# Reshaping a nanobody against a Bacillales adhesin

The target is an adhesin from Bacillales, possibly just one domain of it: MKITEVAENKLLEMIKENGAQGIRFYFAGQGCCGPQLGVSLDSPETTDKVLMINKIQVAMDERVQDMTEAVVIDFTEGGLVLSGLPEQNC

The starting nanobody, numbered sequentially along its chain: QVQLQESGGGLVQAGGSLRLSCTTSGFNLRYFAGSWFRQAPGEEREFVGAISAYGGSTDYADSVKGRFTISRDNAKNTFYLQMNSLKTEDTAVYYCAASLFFSRRSESGVSYWGQGTQVTVSS

Predicted starting complex, target first:
Amino acid sequence: MKITEVAENKLLEMIKENGAQGIRFYFAGQGCCGPQLGVSLDSPETTDKVLMINKIQVAMDERVQDMTEAVVIDFTEGGLVLSGLPEQNC
Amino acid sequence: QVQLQESGGGLVQAGGSLRLSCTTSGFNLRYFAGSWFRQAPGEEREFVGAISAYGGSTDYADSVKGRFTISRDNAKNTFYLQMNSLKTEDTAVYYCAASLFFSRRSESGVSYWGQGTQVTVSS
């Protein structure tokens, strides 16, 4: 997983203003094309994998950890964008 | 505690209008994209439309373009869905969602979901 410098700066602002510790990749259930993930400002669960990407604390539910390996978080005109999720075959 | 609560659902005749609200709490809405999804009985949940966190960009499913309008009021912590020229095929449970990311019309990357509100369009 990578976070661009522009995205990192925005995330730090959001984390601070919301009183969060970081971001959390969570398991959002089983979709028709495989597991679905979400991303929130919630605190880590006890079974999460937790790491630092630059200055950002990132927690990952073990069921979605592999899905995040190629993820890139960037910031554009419309806001934060997430790319590099596994292609869904549906 | 984070909450999203939809309101404004109900029964409306075809050709009518309805406005849904999604009131949020427990986070600062200005950083989040908003989106609406719907699910008819026996169907997969489908994308209706989205509004970006910044710049006011919107995206709509083809089936609702020109009839539905998404808006937001960050001071009131609320997303809106204005539904005009309603059709019986618009009958569904409507869900609001907030995302850190302006998503690609998918449920992937959604941060928080509402509980849903029923919209029923009668002929």
């Amino acid at each position: 997983m990578k976070i661009t410098e522009v995205a990192e700066n925005k995330l730090l602002e959001m984390i601070k203003e919301n009183g969060a510790q970081g971001i959390r990749f969570y398991f959002a259930g089983q979709g028709c094309c495989g597991p679905q993930l979400g991303v929130s400002l919630d605190s880590p669960e006890t079974t999460d994998k937790v790491l630092m990407i630059n200055k950002i604390q990132v927690a990952m539910d073990e069921r979605v950890q592999d899905m995040t390996e190629a993820v890139v978080i960037d910031f554009t005109e419309g806001g934060l964008v997430l790319s590099g999720l596994p292609e869904q075959n549906c | 505690q984070v909450q999203l609560q939809e309101s404004g659902g109900g029964l409306v005749q075809a050709g009518g209008s309805l406005r849904l609200s999604c009131t949020t709490s427990g986070f600062n809405l200005r950083y989040f994209a908003g989106s609406w999804f719907r699910q008819a009985p026996g169907e997969e949940r489908e994308f209706v439309g989205a509004i970006s966190a910044y710049g006011g960009s919107t995206d709509y499913a083809d089936s609702v373009k020109g009839r539905f309008t998404i808006s937001r009021d960050n001071a009131k912590n609320t997303f809106y869905l204005q539904m005009n020229s309603l059709k019986t095929e618009d009958t569904a449970v409507y869900y609001c969602a907030a995302s850190l990311f302006f998503s690609r019309r998918s449920e992937s990357g959604v941060s928080y979901w509402g509980q849903g509100t029923q919209v029923t369009v009668s002929s």

Every structure and binding effect here, however plausible, is a computed prediction and has not been measured.

## CDR3 along the target's Q36 to L41 stretch

The first mutant changes V to L at position 110, in the binder's CDR3 loop. The valine uses its backbone to hydrogen bond with target Y26 and the backbone of target V39. Prediction places this mutant far below the reference, meaning the best design so far, which here is the starting nanobody. No reliable bound structure emerges. Although the valine's contacts run through its backbone, the loop may need a compact side chain to position them.

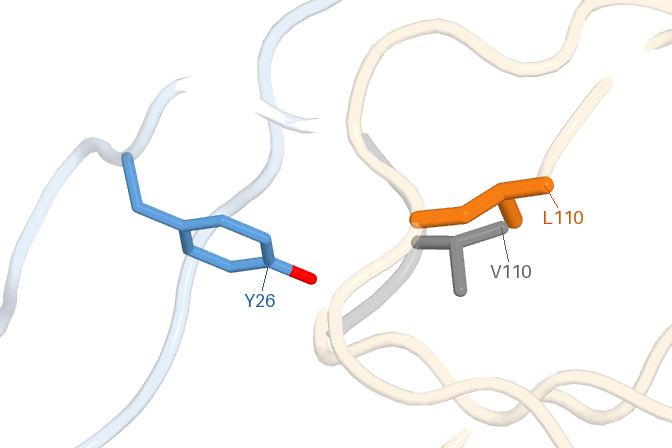
V to L at position 110 near target Y26, with the old side chain in gray, the new one in orange and target residues in blue. Each close-up shows one of several predicted models, with close polar atoms joined by dashes; the discussion ignores those that don't recur across predictions.

Next comes G to L at position 109, where the glycine pairs backbone to backbone with target L37. The predicted outcome is a binder about on par with the reference, so glycine stays. Leucine keeps the hydrogen bond and also rests against target L82. There seems to be room for a side chain, but the extra contact brings no clear benefit.

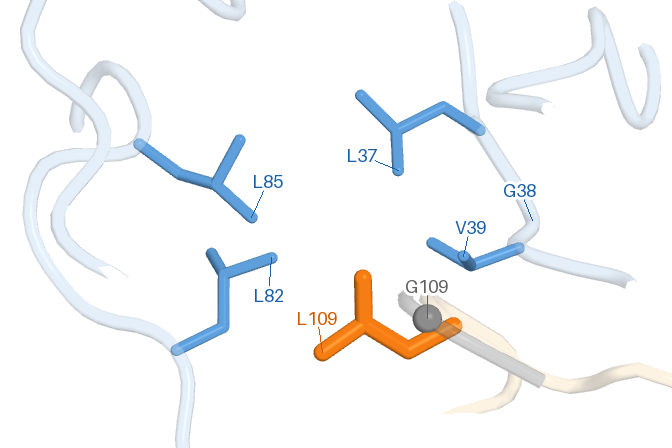
G to L at position 109, with target L37, G38, V39, L82 and L85.

One step back along the loop is S to Q at position 108. The serine only grazes target L37 and L85. This mutant behaves as an improved binder in the prediction and becomes the reference. Glutamine lies against target Q36 and L85 and hydrogen bonds to the backbone of target L37. Its longer side chain probably spans a gap that serine cannot.

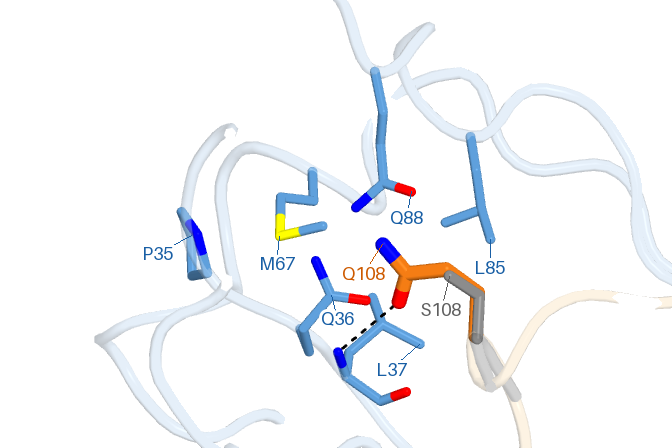
S to Q at position 108, with target Q36, L37 and L85.

On that background, the next substitution is Y to F at position 112. The tyrosine leans on target S40, and its hydroxyl bonds to the backbone of target L41. With phenylalanine, the binder is predicted to hold the target far less firmly. The new ring finds no lasting contact, binder N28 loses its hydrogen bond to target N18, and binder F32 parts from target L41. Since only the hydroxyl is removed, it likely anchors the ring.

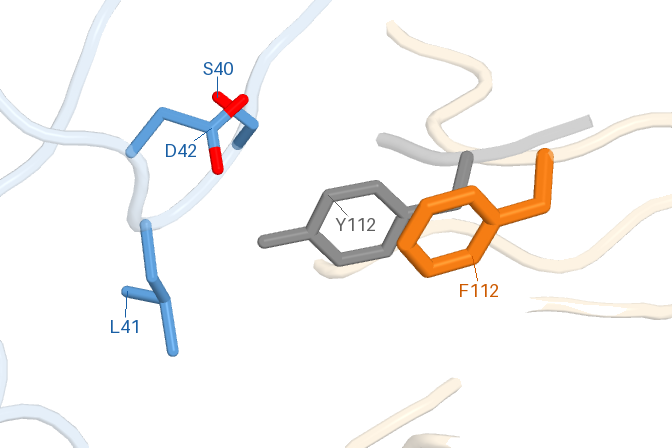
Y to F at position 112, with target S40, L41 and D42.

Y to N at position 112 replaces the same contacts with target S40 and L41, this time offering a small polar group. Introducing it is expected to lower binding sharply. Asparagine merely brushes target Y26, and binder F32 again loses target L41. An amide can form hydrogen bonds, but this one is probably too short to reach the tyrosine's partner.

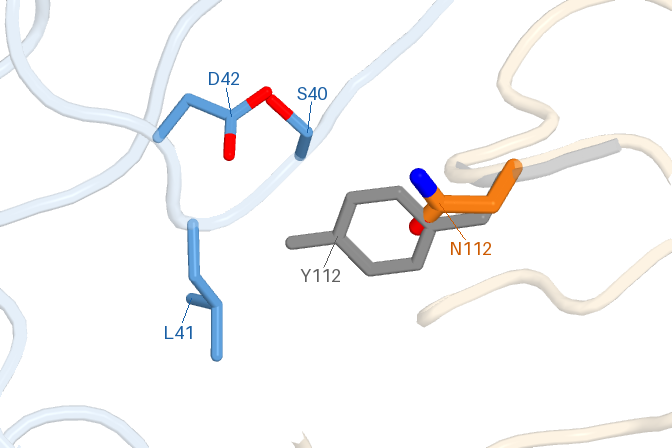
Y to N at position 112, with target S40, L41 and D42.

## The hydrophobic patch and its surroundings

Earlier in CDR3, L to W at position 100 alters a residue nestled against target M14, V39 and L41. Carrying tryptophan, the nanobody is predicted to be a much weaker binder than the reference. It cannot be placed on the target with confidence, which suggests that the double ring is too large for the space leucine fills.

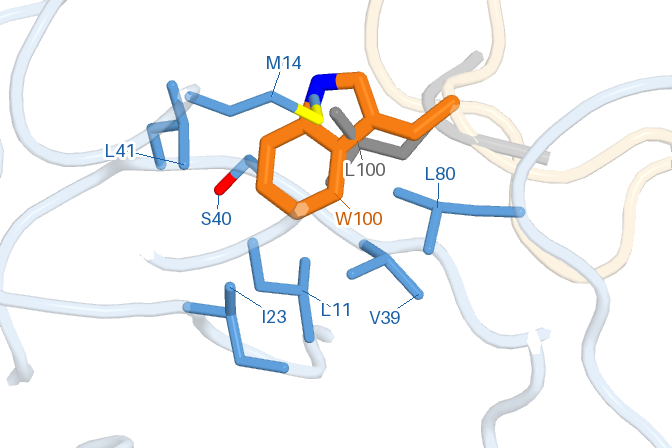
L to W at position 100, with target M14, I23, V39, L41 and L80.

Y to T at position 112 returns to the tyrosine that touches target S40 and bonds to target L41. The calculation ranks this mutant below the reference. Threonine makes only glancing contact with target Y26 and, like phenylalanine and asparagine, lacks the bond to the target backbone. The contacts do not clearly explain why its penalty is milder.

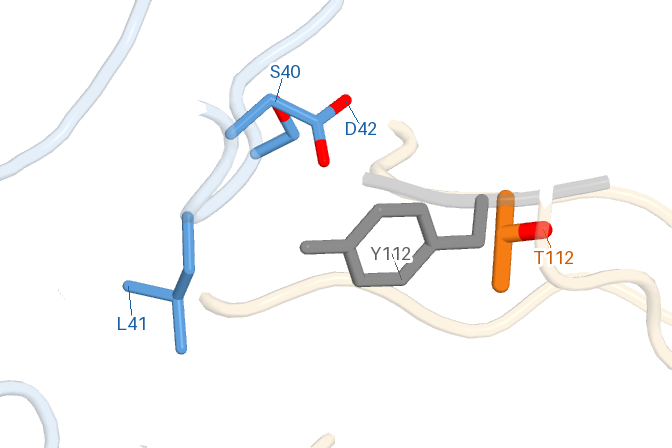
Y to T at position 112, with target S40, L41 and D42.

V to A at position 110 trims the residue whose backbone bonds to target Y26 and V39. The modelled result is a binder likely looser than the reference. Alanine keeps the bond to target Y26 but loses the pairing with target V39. Valine branches close to the backbone and favors an extended chain, so it may hold this segment in shape for pairing.

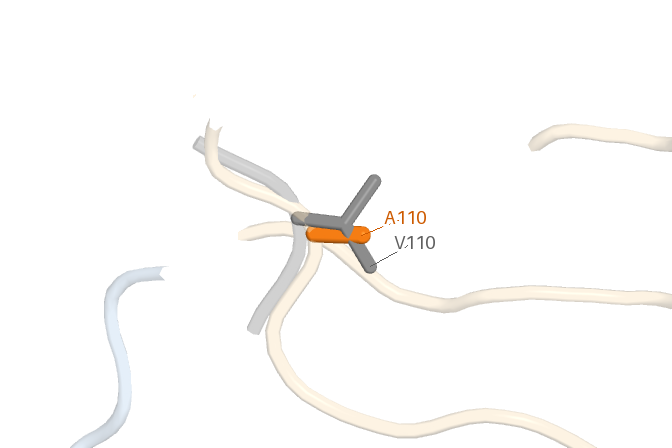
V to A at position 110, with no target residue close enough to draw.

Q to Y at position 108 exchanges the glutamine that contacts target Q36 and L85 and bonds to the backbone of target L37. In the model, this mutant behaves as a poorer binder. Tyrosine keeps both packing partners and adds packing and a hydrogen bond with target Q88, while binder Y31 picks up target K10. The bond to target L37 disappears, however, and it may be worth more than these additions.

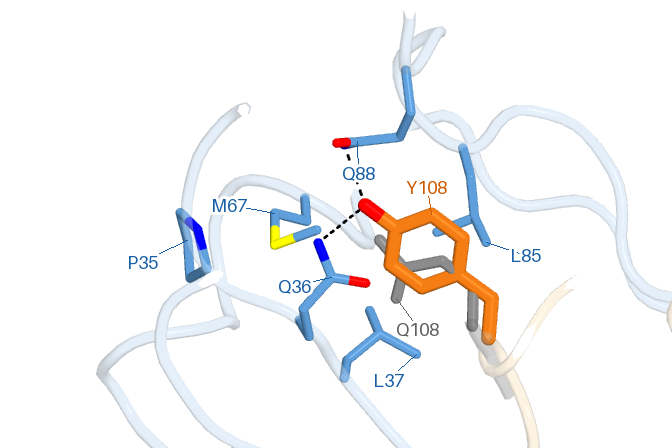
Q to Y at position 108, with target Q36, L37, L85 and Q88.

L to D at position 100 puts a charged group where leucine meets target M14, V39 and L41. With aspartate, the binder's predicted hold is far weaker, and no dependable complex is found. Burying a carboxylate among nonpolar side chains means stripping away its water with little in return, a likely reason for the loss.

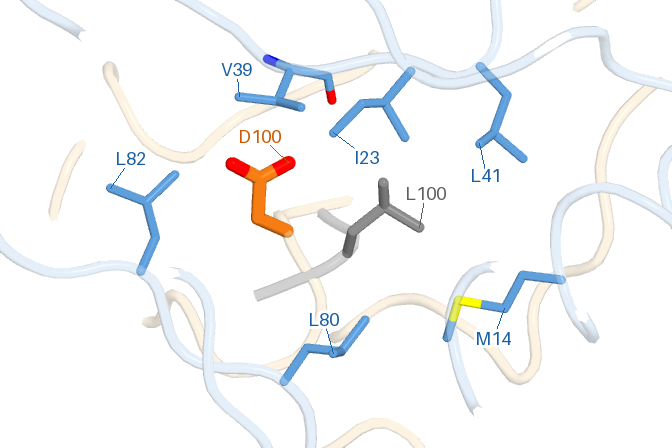
L to D at position 100, laid onto the earlier design's pose, with target M14, I23, V39 and L41.

In CDR2, A to Q at position 53 lengthens a residue that scarcely reaches target G78. Introducing glutamine is predicted to reduce binding. It only skims target G78, G79 and L80, while binder Y54 loses its contact with target G79 and binder L100 loses target M14. The added bulk may shift the binder without earning a solid contact of its own.

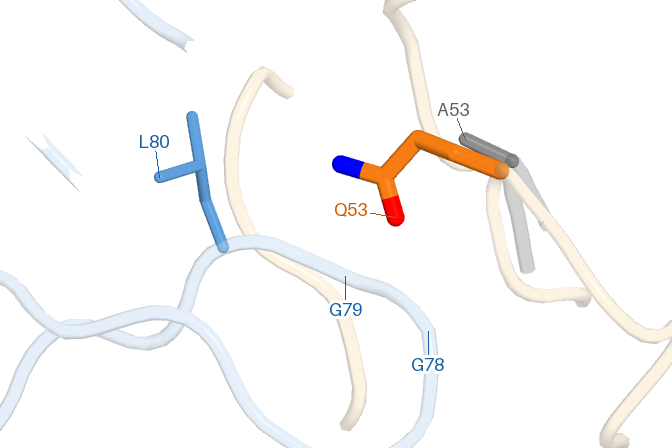
A to Q at position 53, with target G78, G79 and L80.

F to Y at position 101 adds a hydroxyl to a CDR3 ring surrounded by target V39, I73, L80, V81 and L82. Carrying it, the nanobody is expected to bind much more weakly than the reference. The ring loses target I73 and binder Q108 loses target L85, though binder L100 gains target S40. The hydroxyl probably fits poorly in this oily pocket, where it finds no hydrogen bond partner.

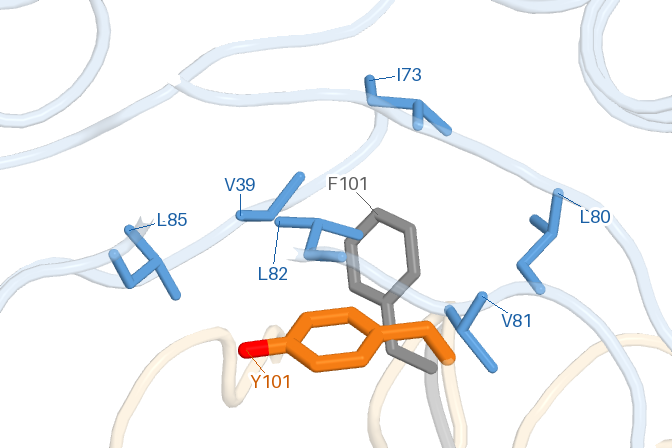
F to Y at position 101, with target V39, I73, L80, V81 and L82.

V to W at position 110 puts the largest side chain on the backbone that bonds to target Y26 and V39. Prediction puts the mutant far below the reference, and no trustworthy bound arrangement appears. With leucine and alanine also falling short, valine's size and branching both seem to matter, perhaps for the loop's own structure.

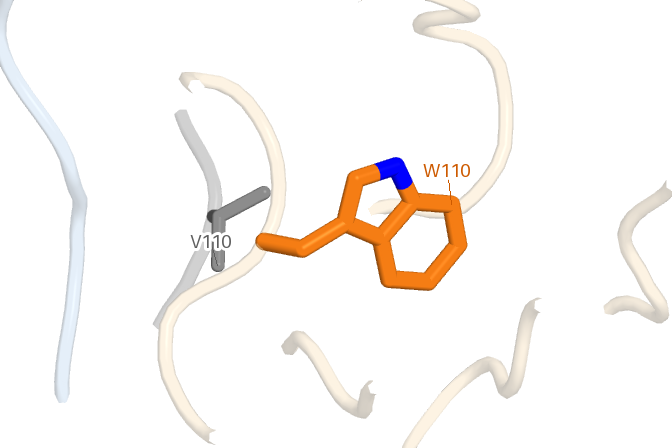
V to W at position 110, with no target residue near enough to show.

## CDR1 against the target helix

Y to M at position 31 changes a CDR1 residue that lies on target E13, M14 and E17 and hydrogen bonds to that last glutamate. The computed outcome is a binder likely tighter than the reference, and it takes over that role. Methionine keeps target E13 and M14 but gives up E17. Meanwhile, binder R30 gains a salt bridge to target E13, and binder F32 settles against target M14. The slimmer, flexible side chain may let its neighbors fit the helix better.

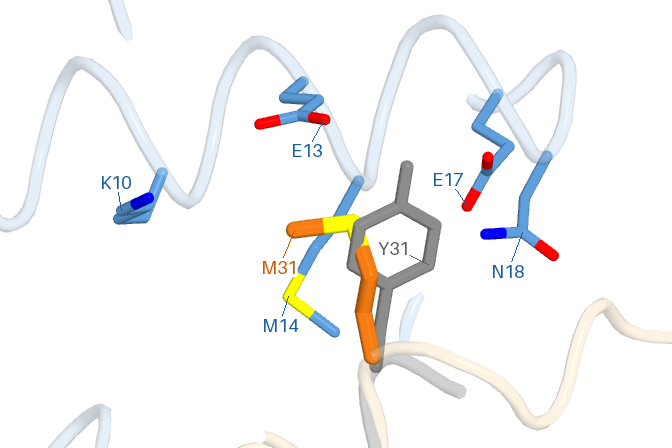
Y to M at position 31, with target K10, E13, M14, E17 and N18.

## CDR3 and the target's strand backbones

F to V at position 102 concerns a residue that sits against target G78 and pairs backbone to backbone with target L80. The mutant behaves as a better binder in the model and becomes the reference. Valine retains both interactions and adds contact with target G79, although binder S111 no longer rests on target S40. A compact, strand-favoring residue plausibly suits both the backbone pairing and the target's glycine-rich turn.

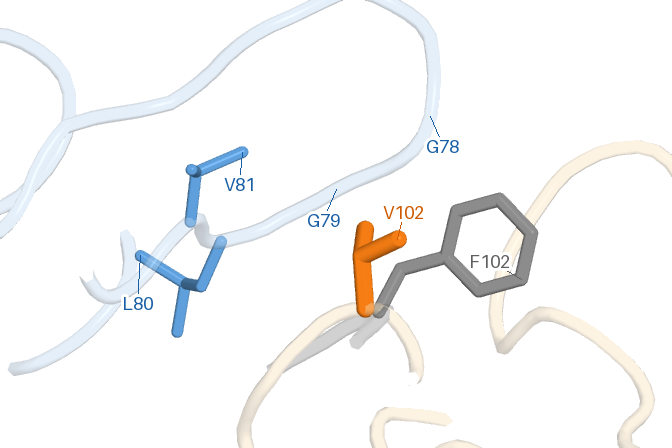
F to V at position 102, with target G78, G79, L80 and V81.

S to F at position 111 replaces a serine that bonds to target Y26 through its backbone and to the backbone of target V39 through its hydroxyl. With phenylalanine, the binder is predicted to grip far less firmly, so serine stays. The model offers no convincing complex. Losing the hydroxyl and crowding the target strand could both contribute.

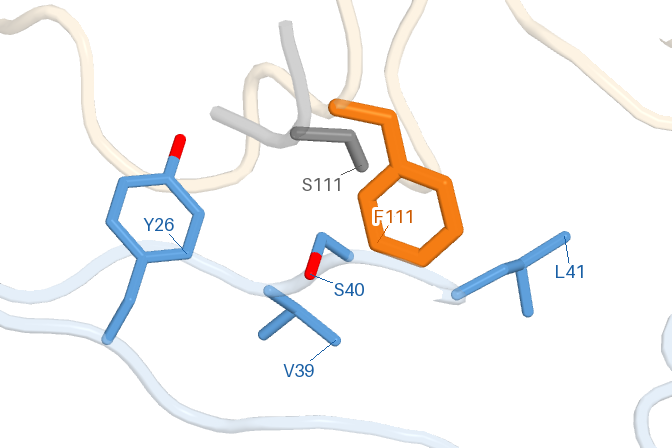
S to F at position 111, with target Y26, V39, S40 and L41.

## The whole interface

The best design combines S to Q at position 108, Y to M at position 31 and F to V at position 102. It is predicted to bind far better than the starting nanobody, with a confidently modelled interface.

Its sequence is: QVQLQESGGGLVQAGGSLRLSCTTSGFNLRMFAGSWFRQAPGEEREFVGAISAYGGSTDYADSVKGRFTISRDNAKNTFYLQMNSLKTEDTAVYYCAASLFVSRRSEQGVSYWGQGTQVTVSS

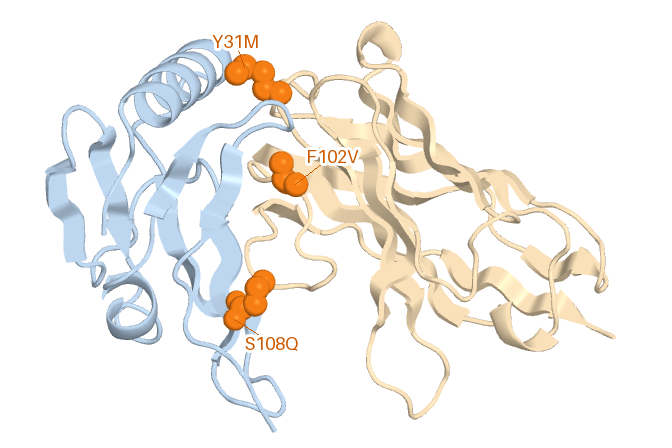
The final complex, with the target in pale blue, the binder in pale orange and the side chains that differ from the start as orange spheres.

The predictions favor a binder with a closely fitted nonpolar center: L100 against target M14, V39 and L41, and F101 in the pocket around target I73 and L80. They disfavor a negative charge or a bulky ring at position 100, and an added hydroxyl at 101.

Around that center, they favor hydrogen bonds to the target's backbone. Binder V102, G109 and V110 pair through their own backbones with target L80, L37 and V39, respectively. Valine is the best residue tried at 102 and 110, while 109 tolerates leucine. The side chains of binder Q108, S111 and Y112 reach the backbone at target L37, V39 and L41, so each appears to need a polar group at the right distance. Every substitution tried that removes one of those bonds lowers predicted binding.

At the target helix, the predictions prefer a flexible, nonpolar M31 on the binder, flanked by R30 pairing with target E13 and E17 and F32 lying on target M14 and L41. They also favor keeping binder positions 53, 110 and 111 compact, and avoiding extra bulk that comes at the cost of existing contacts.